# Varying a nanobody against acyl carrier protein

The nanobody covers a helical face of acyl carrier protein, where leucines, an isoleucine and alanines form a nonpolar patch bordered by glutamates. All structures and binding outcomes here are computed predictions, not measurements.

Target: MGIEEERYDANLDRVKKIVCDRLELDEDEVTLTSLFHEEHGSDSLQSIEILAALEADFDIEIDQSQLPRMVNVKGVYEVVAETIGW

Starting nanobody: QVQLQESGGGLVQPGGSLRLSCAASGFISSRAVLSWVRQAPGEGREWVSSIHVSNGSTYYADSVKGRFTIARDNVKNTLYLLMDSLKSDDTAVYYCAKNERPGPPVQSKRYWGQGTQVTVSS

Modelled complex:
Amino acid sequence: MGIEEERYDANLDRVKKIVCDRLELDEDEVTLTSLFHEEHGSDSLQSIEILAALEADFDIEIDQSQLPRMVNVKGVYEVVAETIGW
Amino acid sequence: QVQLQESGGGLVQPGGSLRLSCAASGFISSRAVLSWVRQAPGEGREWVSSIHVSNGSTYYADSVKGRFTIARDNVKNTLYLLMDSLKSDDTAVYYCAKNERPGPPVQSKRYWGQGTQVTVSS
């Protein structure tokens, strides 16, 4: 007998928190696919700051060539997940 | 409130070297990312290099990799940009920036210095 549990992706939640902190946005202002620059007004400096924060918080190295993928929460999550091996 | 002051700019010949400094007064969080950004005449601002305070990780734009070195003096709260092999394309006003949030509004919320002019003249 199994108990159905609500799925919770703690890793996605952690990524989203870091991104929103660096963009100075509330988490409920951002969706997985909302674009940081076009929809939330981020600039290129904030993009590198997000990358640096993720590296520090997850203790990983993210190749800067990944920056073009890191345009929304989904893209950031995918890059981090691929780097760590989730 | 944080104050940032850049210095060390000047006129150099191609192939020359300069060291820029950015003195920061005030608290800098261990989570901060410190950055150099430049703006050439008639251009938008271009990110140059960044360093993460807590782990010392460094980041460089492709246009400056291998020629520029970002460094931080942990004791003096001073950010440096060591620029070697300078080219005419490096001519710009260089700004240091600290990404710690002072509060809304979002645009230009980072602390910026006044900038220091670097001119690479043949």

Numbering is sequential along each chain and follows no antibody scheme. The binder's framework residues V37, W47 and W112 gather around target L45, while its binding loops, the CDRs, meet the neighboring surface. Every change is to the binder.

## N99→R/V106→G

In CDR3, N99 rests against target E49, while V106 has no stable target contact. Can this design out-bind the start in the prediction?

No, it falls far short, and no reliable pose emerges. Arginine may crowd the interface or glycine may loosen the loop, but their effects cannot be separated.

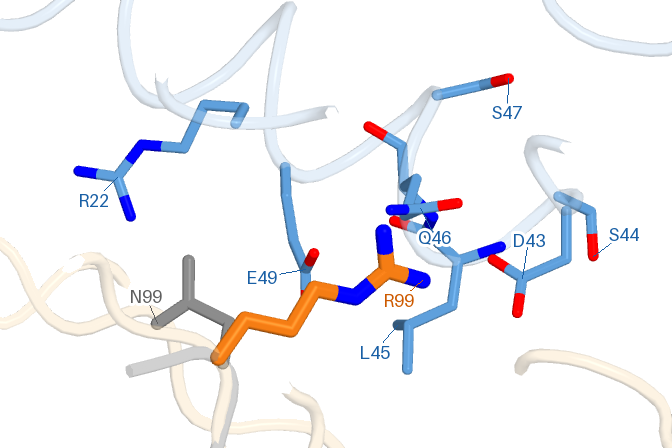
N99→R overlaid on the earlier pose near target R22 and E49, with the old side chain gray, the new one orange and target residues blue. In every panel, a dashed line is a polar contact in that particular model; the text goes by what most predictions agree on, which may be fewer bonds.

## Y59→F/V106→L

Y59 in CDR2 lies against target I48, L51, A52, E55 and Q64 and hydrogen-bonds to E55. V106 has no lasting partner. Is predicted binding weaker or stronger with these changes?

Much weaker, with no dependable placement. Phenylalanine lacks the hydroxyl that bonds to E55, a plausible cost, although the leucine may contribute.

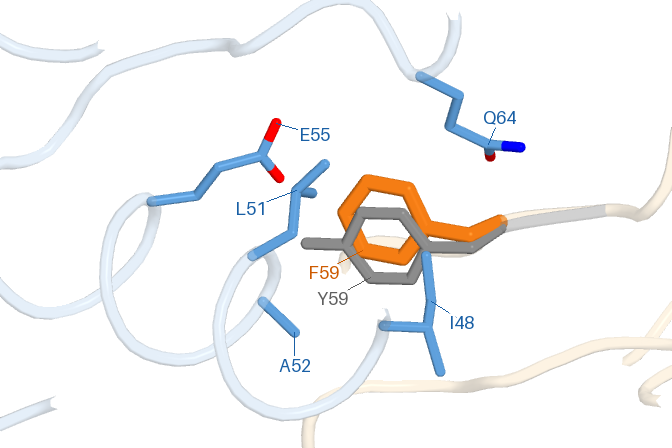
Y59→F overlaid on the earlier pose near target I48, A52 and E55.

## R110→K

R110 in CDR3 touches target L45 and forms a salt bridge with E49. Does lysine reduce predicted binding?

Yes, it does, and the pose becomes uncertain. Since the charge is preserved, arginine's reach and flat, hydrogen-bonding tip probably matter.

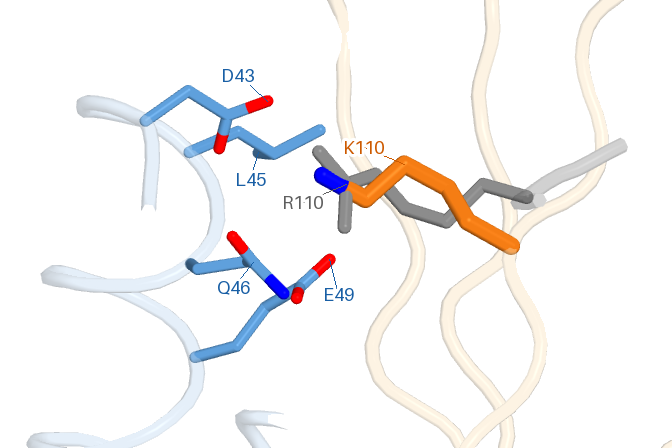
R110→K overlaid on the earlier pose near target L45 and E49.

## S50→F/R110→N

S50 in CDR2 grazes target L45 and I48, and R110 pairs with target E49. Is this design expected to bind at least as well as the start?

No, it falls far short and cannot be placed reliably. Asparagine cannot form the salt bridge, and phenylalanine may also be too bulky.

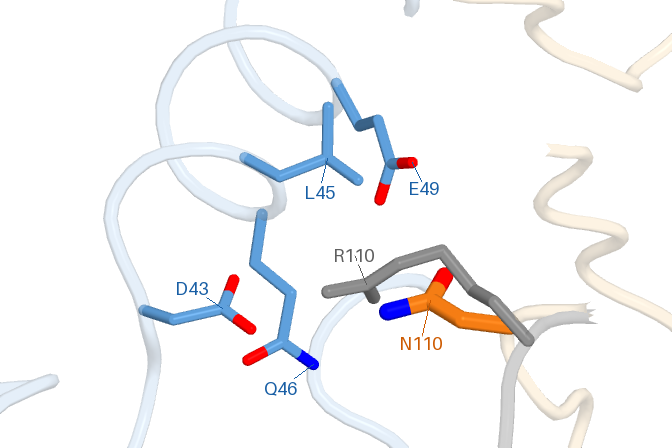
R110→N overlaid on the earlier pose near target L45 and E49.

## Q107→R

Q107 in CDR3 makes no consistent contact with the target. Can arginine here beat the start's predicted binding?

Yes, it can. R107 forms a salt bridge with target D26 and a hydrogen bond to the backbone of E24. A long, positive side chain appears to suit this acidic loop, and the change carries forward.

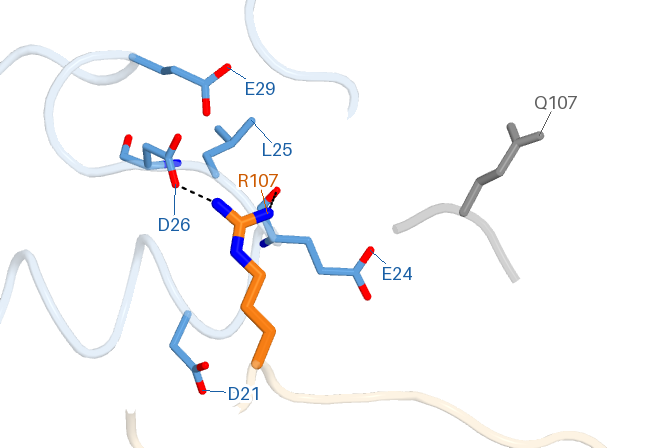
Q107→R near target E24 and D26, with the old binder overlaid on the new pose.

## N99→R/R107→P

N99 now hydrogen-bonds to target R22 and E49, while R107 holds target E24 and D26. Is modelled binding weaker or stronger with both replaced?

Weaker. The binder adopts a different pose, with both new residues against target E82. Losing the polar contacts at both positions probably makes the original site less attractive.

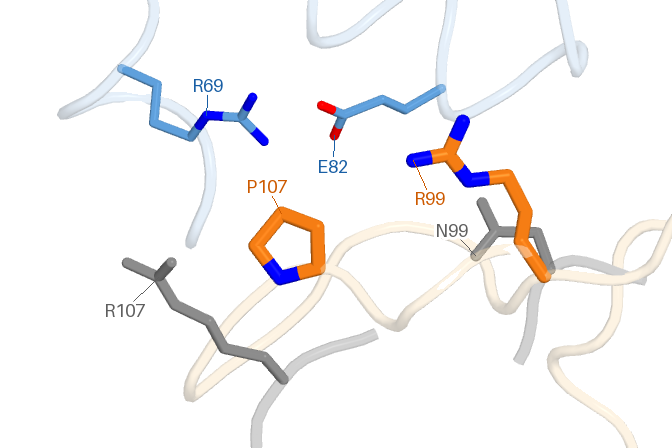
N99→R/R107→P near target R69 and E82, with the old binder overlaid on the new pose.

## R107→P

Here only R107, the partner of target E24 and D26, is replaced. Does proline reduce computed binding?

Yes, it reduces it. P107 merely brushes target D21. The lost bonds to the acidic loop are the likely cause, though proline also constrains the backbone.

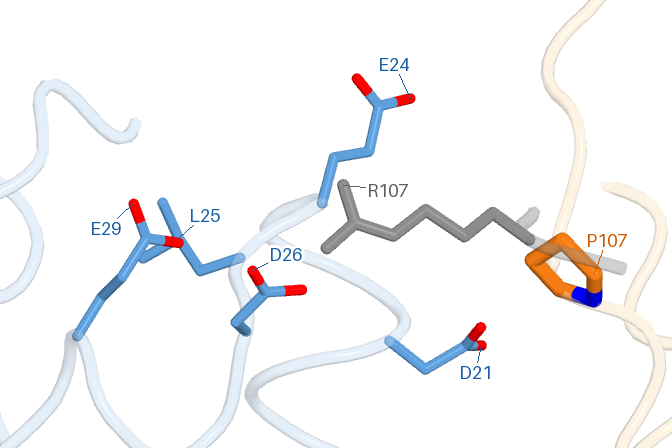
R107→P near target D21, E24 and D26.

## V33→I/P105→G

V33 in CDR1 sits against target E49, and P105 in CDR3 has no regular target contact. Does this design at least match the best design so far in predicted binding?

Yes, and surpasses it. I33 extends to target A52 and A53, while binder N99, R107 and S108 add contacts with target R22, E24 and D21, respectively. Fuller packing, a more flexible CDR3 or both could be responsible. Both changes are kept.

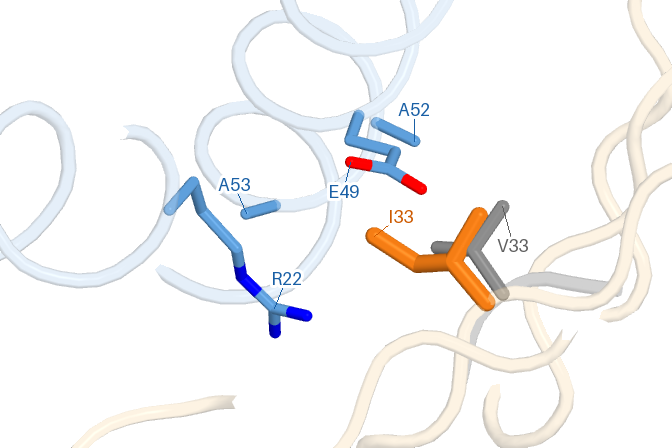
V33→I near target E49, A52 and A53.

## I33→M/S57→R

I33 covers target E49, A52 and A53, while S57 in CDR2 skims target E55. Is this design predicted to out-bind the best design so far?

No, it roughly ties, and neither change is kept. R57 forms salt bridges with target E55 and E61, and M33 trades target A53 for I48. Binder R31 and N99 lose hydrogen bonds to target R22, so gains and losses may cancel.

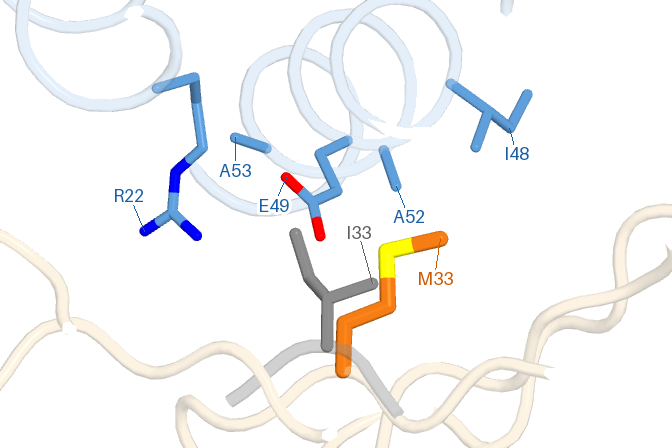
I33→M near target I48, E49, A52 and A53.

## I33→F

I33, against target E49, A52 and A53, now becomes aromatic. Is predicted binding weaker or stronger?

Much weaker. F33 touches target I48, E49 and A52, but binder H52 loses target A52 and A56, and binder R31 loses its bond to target R22. The ring seems too large to fit without disturbing its neighbors.

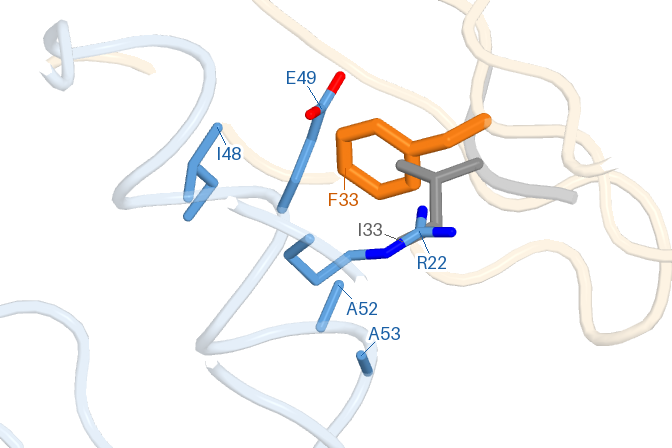
I33→F near target I48, E49 and A52.

## S108→A/R110→Y

S108 in CDR3 hydrogen-bonds to target D21 through both backbone and side chain, and R110 engages target L45 and E49. Do these changes reduce expected binding?

Yes, sharply, leaving no trustworthy pose. Losing the salt bridge would fit the other designs that replace R110, although the serine hydroxyl is lost too.

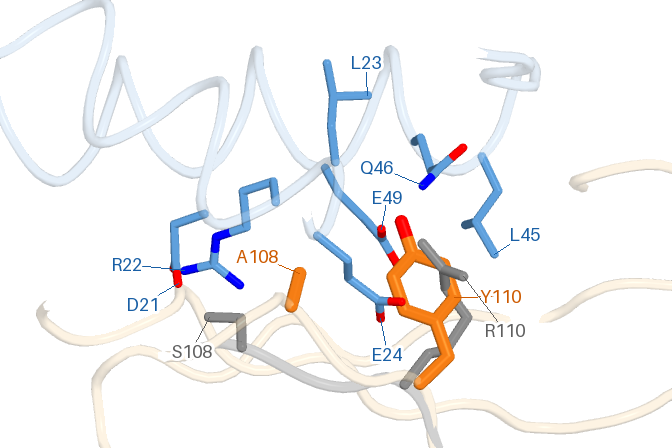
S108→A/R110→Y overlaid on the earlier pose near target D21, L45 and E49.

## R101→S

R101 in CDR3 has only glancing contact with target D21. Is the serine variant predicted to bind at least as well as the best design so far?

Yes, and it surpasses it by a wide margin. S101 itself hardly reaches target R22, but the backbones of binder G105 and V106 gain hydrogen bonds to target D21, while S108's bonds to that residue rearrange. Removing a bulky, charged side chain may let the loop settle better. The change carries forward.

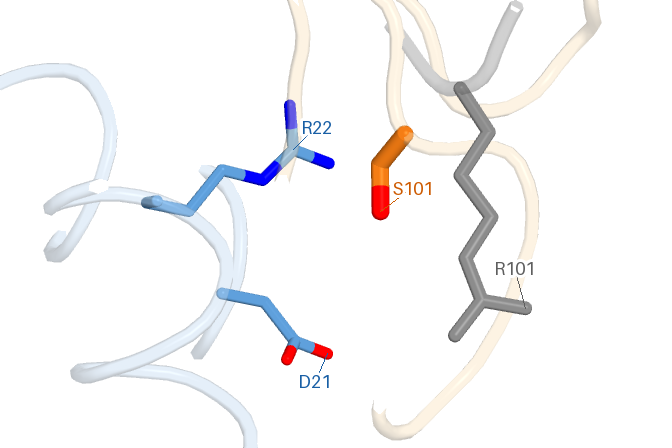
R101→S near target D21 and R22.

## I33→V/S54→Y

I33 now contacts target R22, E49, A52 and A53, while S54 in CDR2 just reaches target A56. Can this pair improve on the computed binding of the best design so far?

No, it falls far short. Y54 lies against target A56 and hydrogen-bonds to D59, but V33 makes only faint contacts. Binder V37 loses target L45, and binder R31 loses target R22. The gains around CDR2 may come at the expense of central packing.

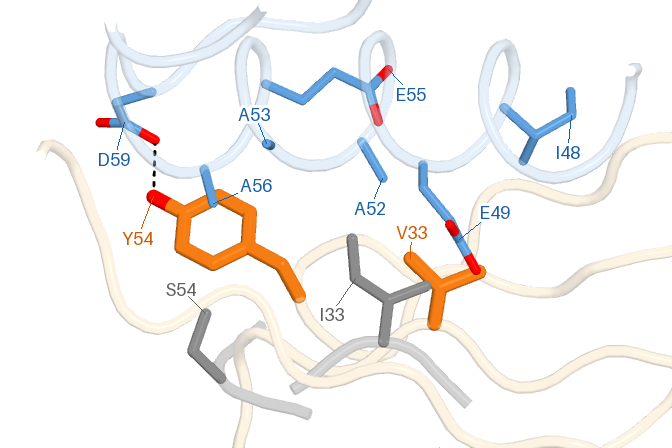
I33→V/S54→Y near target A52, A56 and D59.

## S35→K

S35 in CDR1 lightly touches target L45 and E49. Is modelled binding weaker or stronger with lysine?

Much weaker, and no convincing pose is found. Despite the opposite charge on E49, there is probably too little room for so long a side chain.

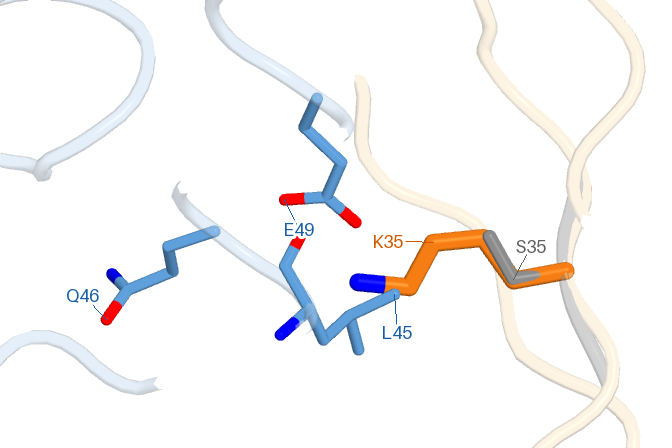
S35→K overlaid on the earlier pose near target L45 and E49.

## E100→Q/R107→P

E100 in CDR3 has no persistent target contact. R107 now lies along target E24 and L25 and forms salt bridges with D26 and E29. Do these changes reduce predicted binding?

Yes, greatly. P107 only grazes target D21, and binder G105 and V106 lose their bonds to it. Q100 stays unengaged. Proline's earlier cost on its own makes it the likelier cause, though glutamine may contribute.

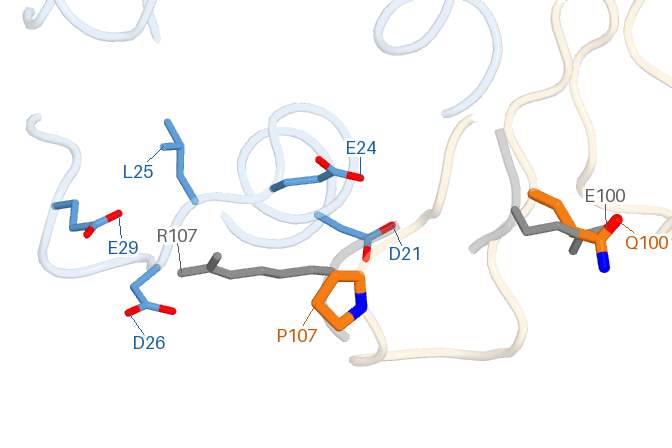
E100→Q/R107→P with target D21, D26 and E29.

## R107→Y

Tyrosine replaces the arginine that pairs with target D26 and E29. Is this design expected to bind at least as well as the best design so far?

No, it falls far short. Y107 still lies along target E24 and L25 and hydrogen-bonds to D26, but both salt bridges are gone. Neutral contacts apparently cannot replace positive charge here.

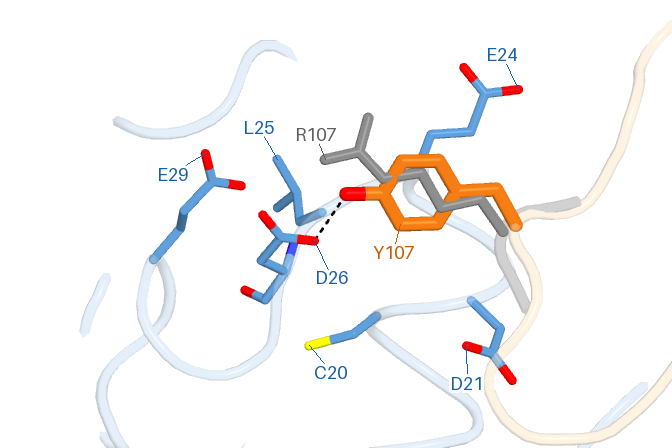
R107→Y near target E24, L25, D26 and E29.

## I33→V/S108→A

I33 spans target R22, E49, A52 and A53, while S108 bonds to the backbone of target D21 and touches R22. Can two smaller residues beat the best design so far in predicted binding?

No, they fall short. V33 retains only target E49. A108 keeps the backbone-to-backbone bond but lacks the hydroxyl's bond. Either loss could explain the decline.

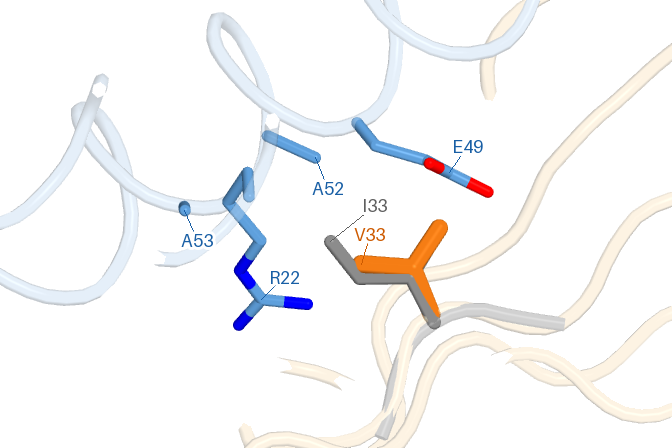
I33→V near target R22, E49, A52 and A53.

## N99→F

N99 hydrogen-bonds to target R22 through backbone and side chain and rests on E49. Is computed binding weaker or stronger with phenylalanine?

Much weaker. F99 touches target R22, E49, A52 and A53, but the hydrogen bonds vanish, the pose shifts, and binder R31 and I33 lose contact with target R22. This spot seems to need a compact polar residue.

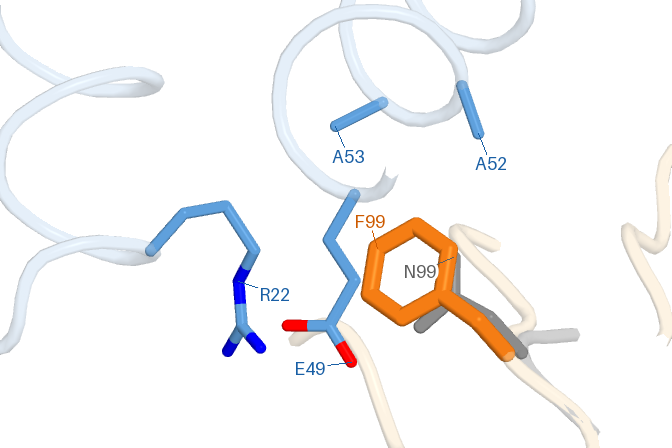
N99→F near target R22 and E49, with the old binder overlaid on the new pose.

## S108→M

S108 sits against target R22 and hydrogen-bonds to the backbone of D21. Does methionine reduce predicted binding?

Yes, it does. M108 touches both residues without those bonds, and binder G105 and V106 lose theirs to target D21. The larger side chain probably displaces the loop, and a new salt bridge from binder R31 to target D21 does not compensate.

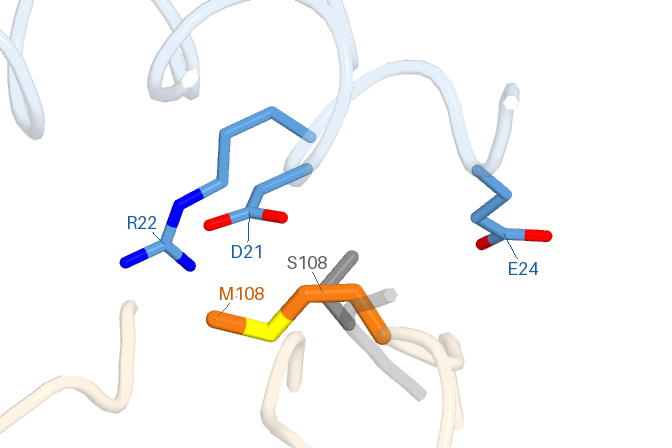
S108→M near target D21 and R22.

## What this target wants from a binder

The best design overall is V33→I/R101→S/P105→G/Q107→R. It is predicted to bind far better than the start, with a confidently modelled interface.

Final nanobody: QVQLQESGGGLVQPGGSLRLSCAASGFISSRAILSWVRQAPGEGREWVSSIHVSNGSTYYADSVKGRFTIARDNVKNTLYLLMDSLKSDDTAVYYCAKNESPGPGVRSKRYWGQGTQVTVSS

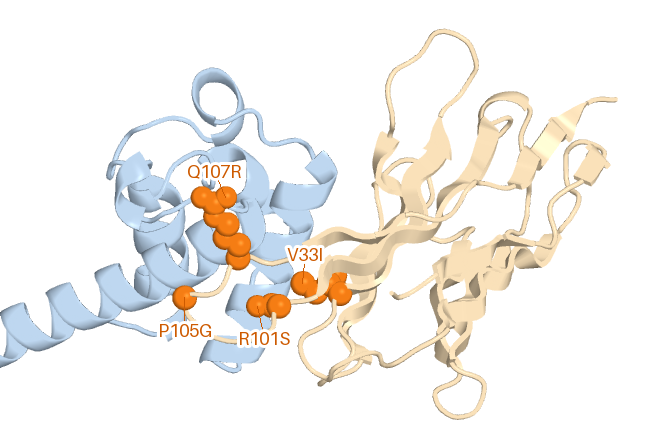
The final complex, with the target pale blue, the binder pale orange and side chains that differ from the start as orange spheres.

On the helical face, the predictions favor close nonpolar packing flanked by polar bonds. Binder V37, W47 and W112, never varied here, surround target L45. Binder H52 and Y59 cover the area around target A52, with the tyrosine bonding to target E55. Position 33 suits a medium-sized aliphatic residue such as isoleucine, and position 110 favors arginine against target E49, even over lysine.

Along target D21 to E29, the predictions favor arginine at binder position 107 for the acidic loop, asparagine at 99 for target R22, and serines at 101 and 108. These small residues, perhaps with G105, appear to let the CDR3 backbone bond to target D21.

The predictions argue against an aromatic ring at binder position 33 or 99, a long side chain at 35, 101 or 108, and replacing the arginine at 107 or 110. A new contact seems to help only when the rest of the interface can accommodate it.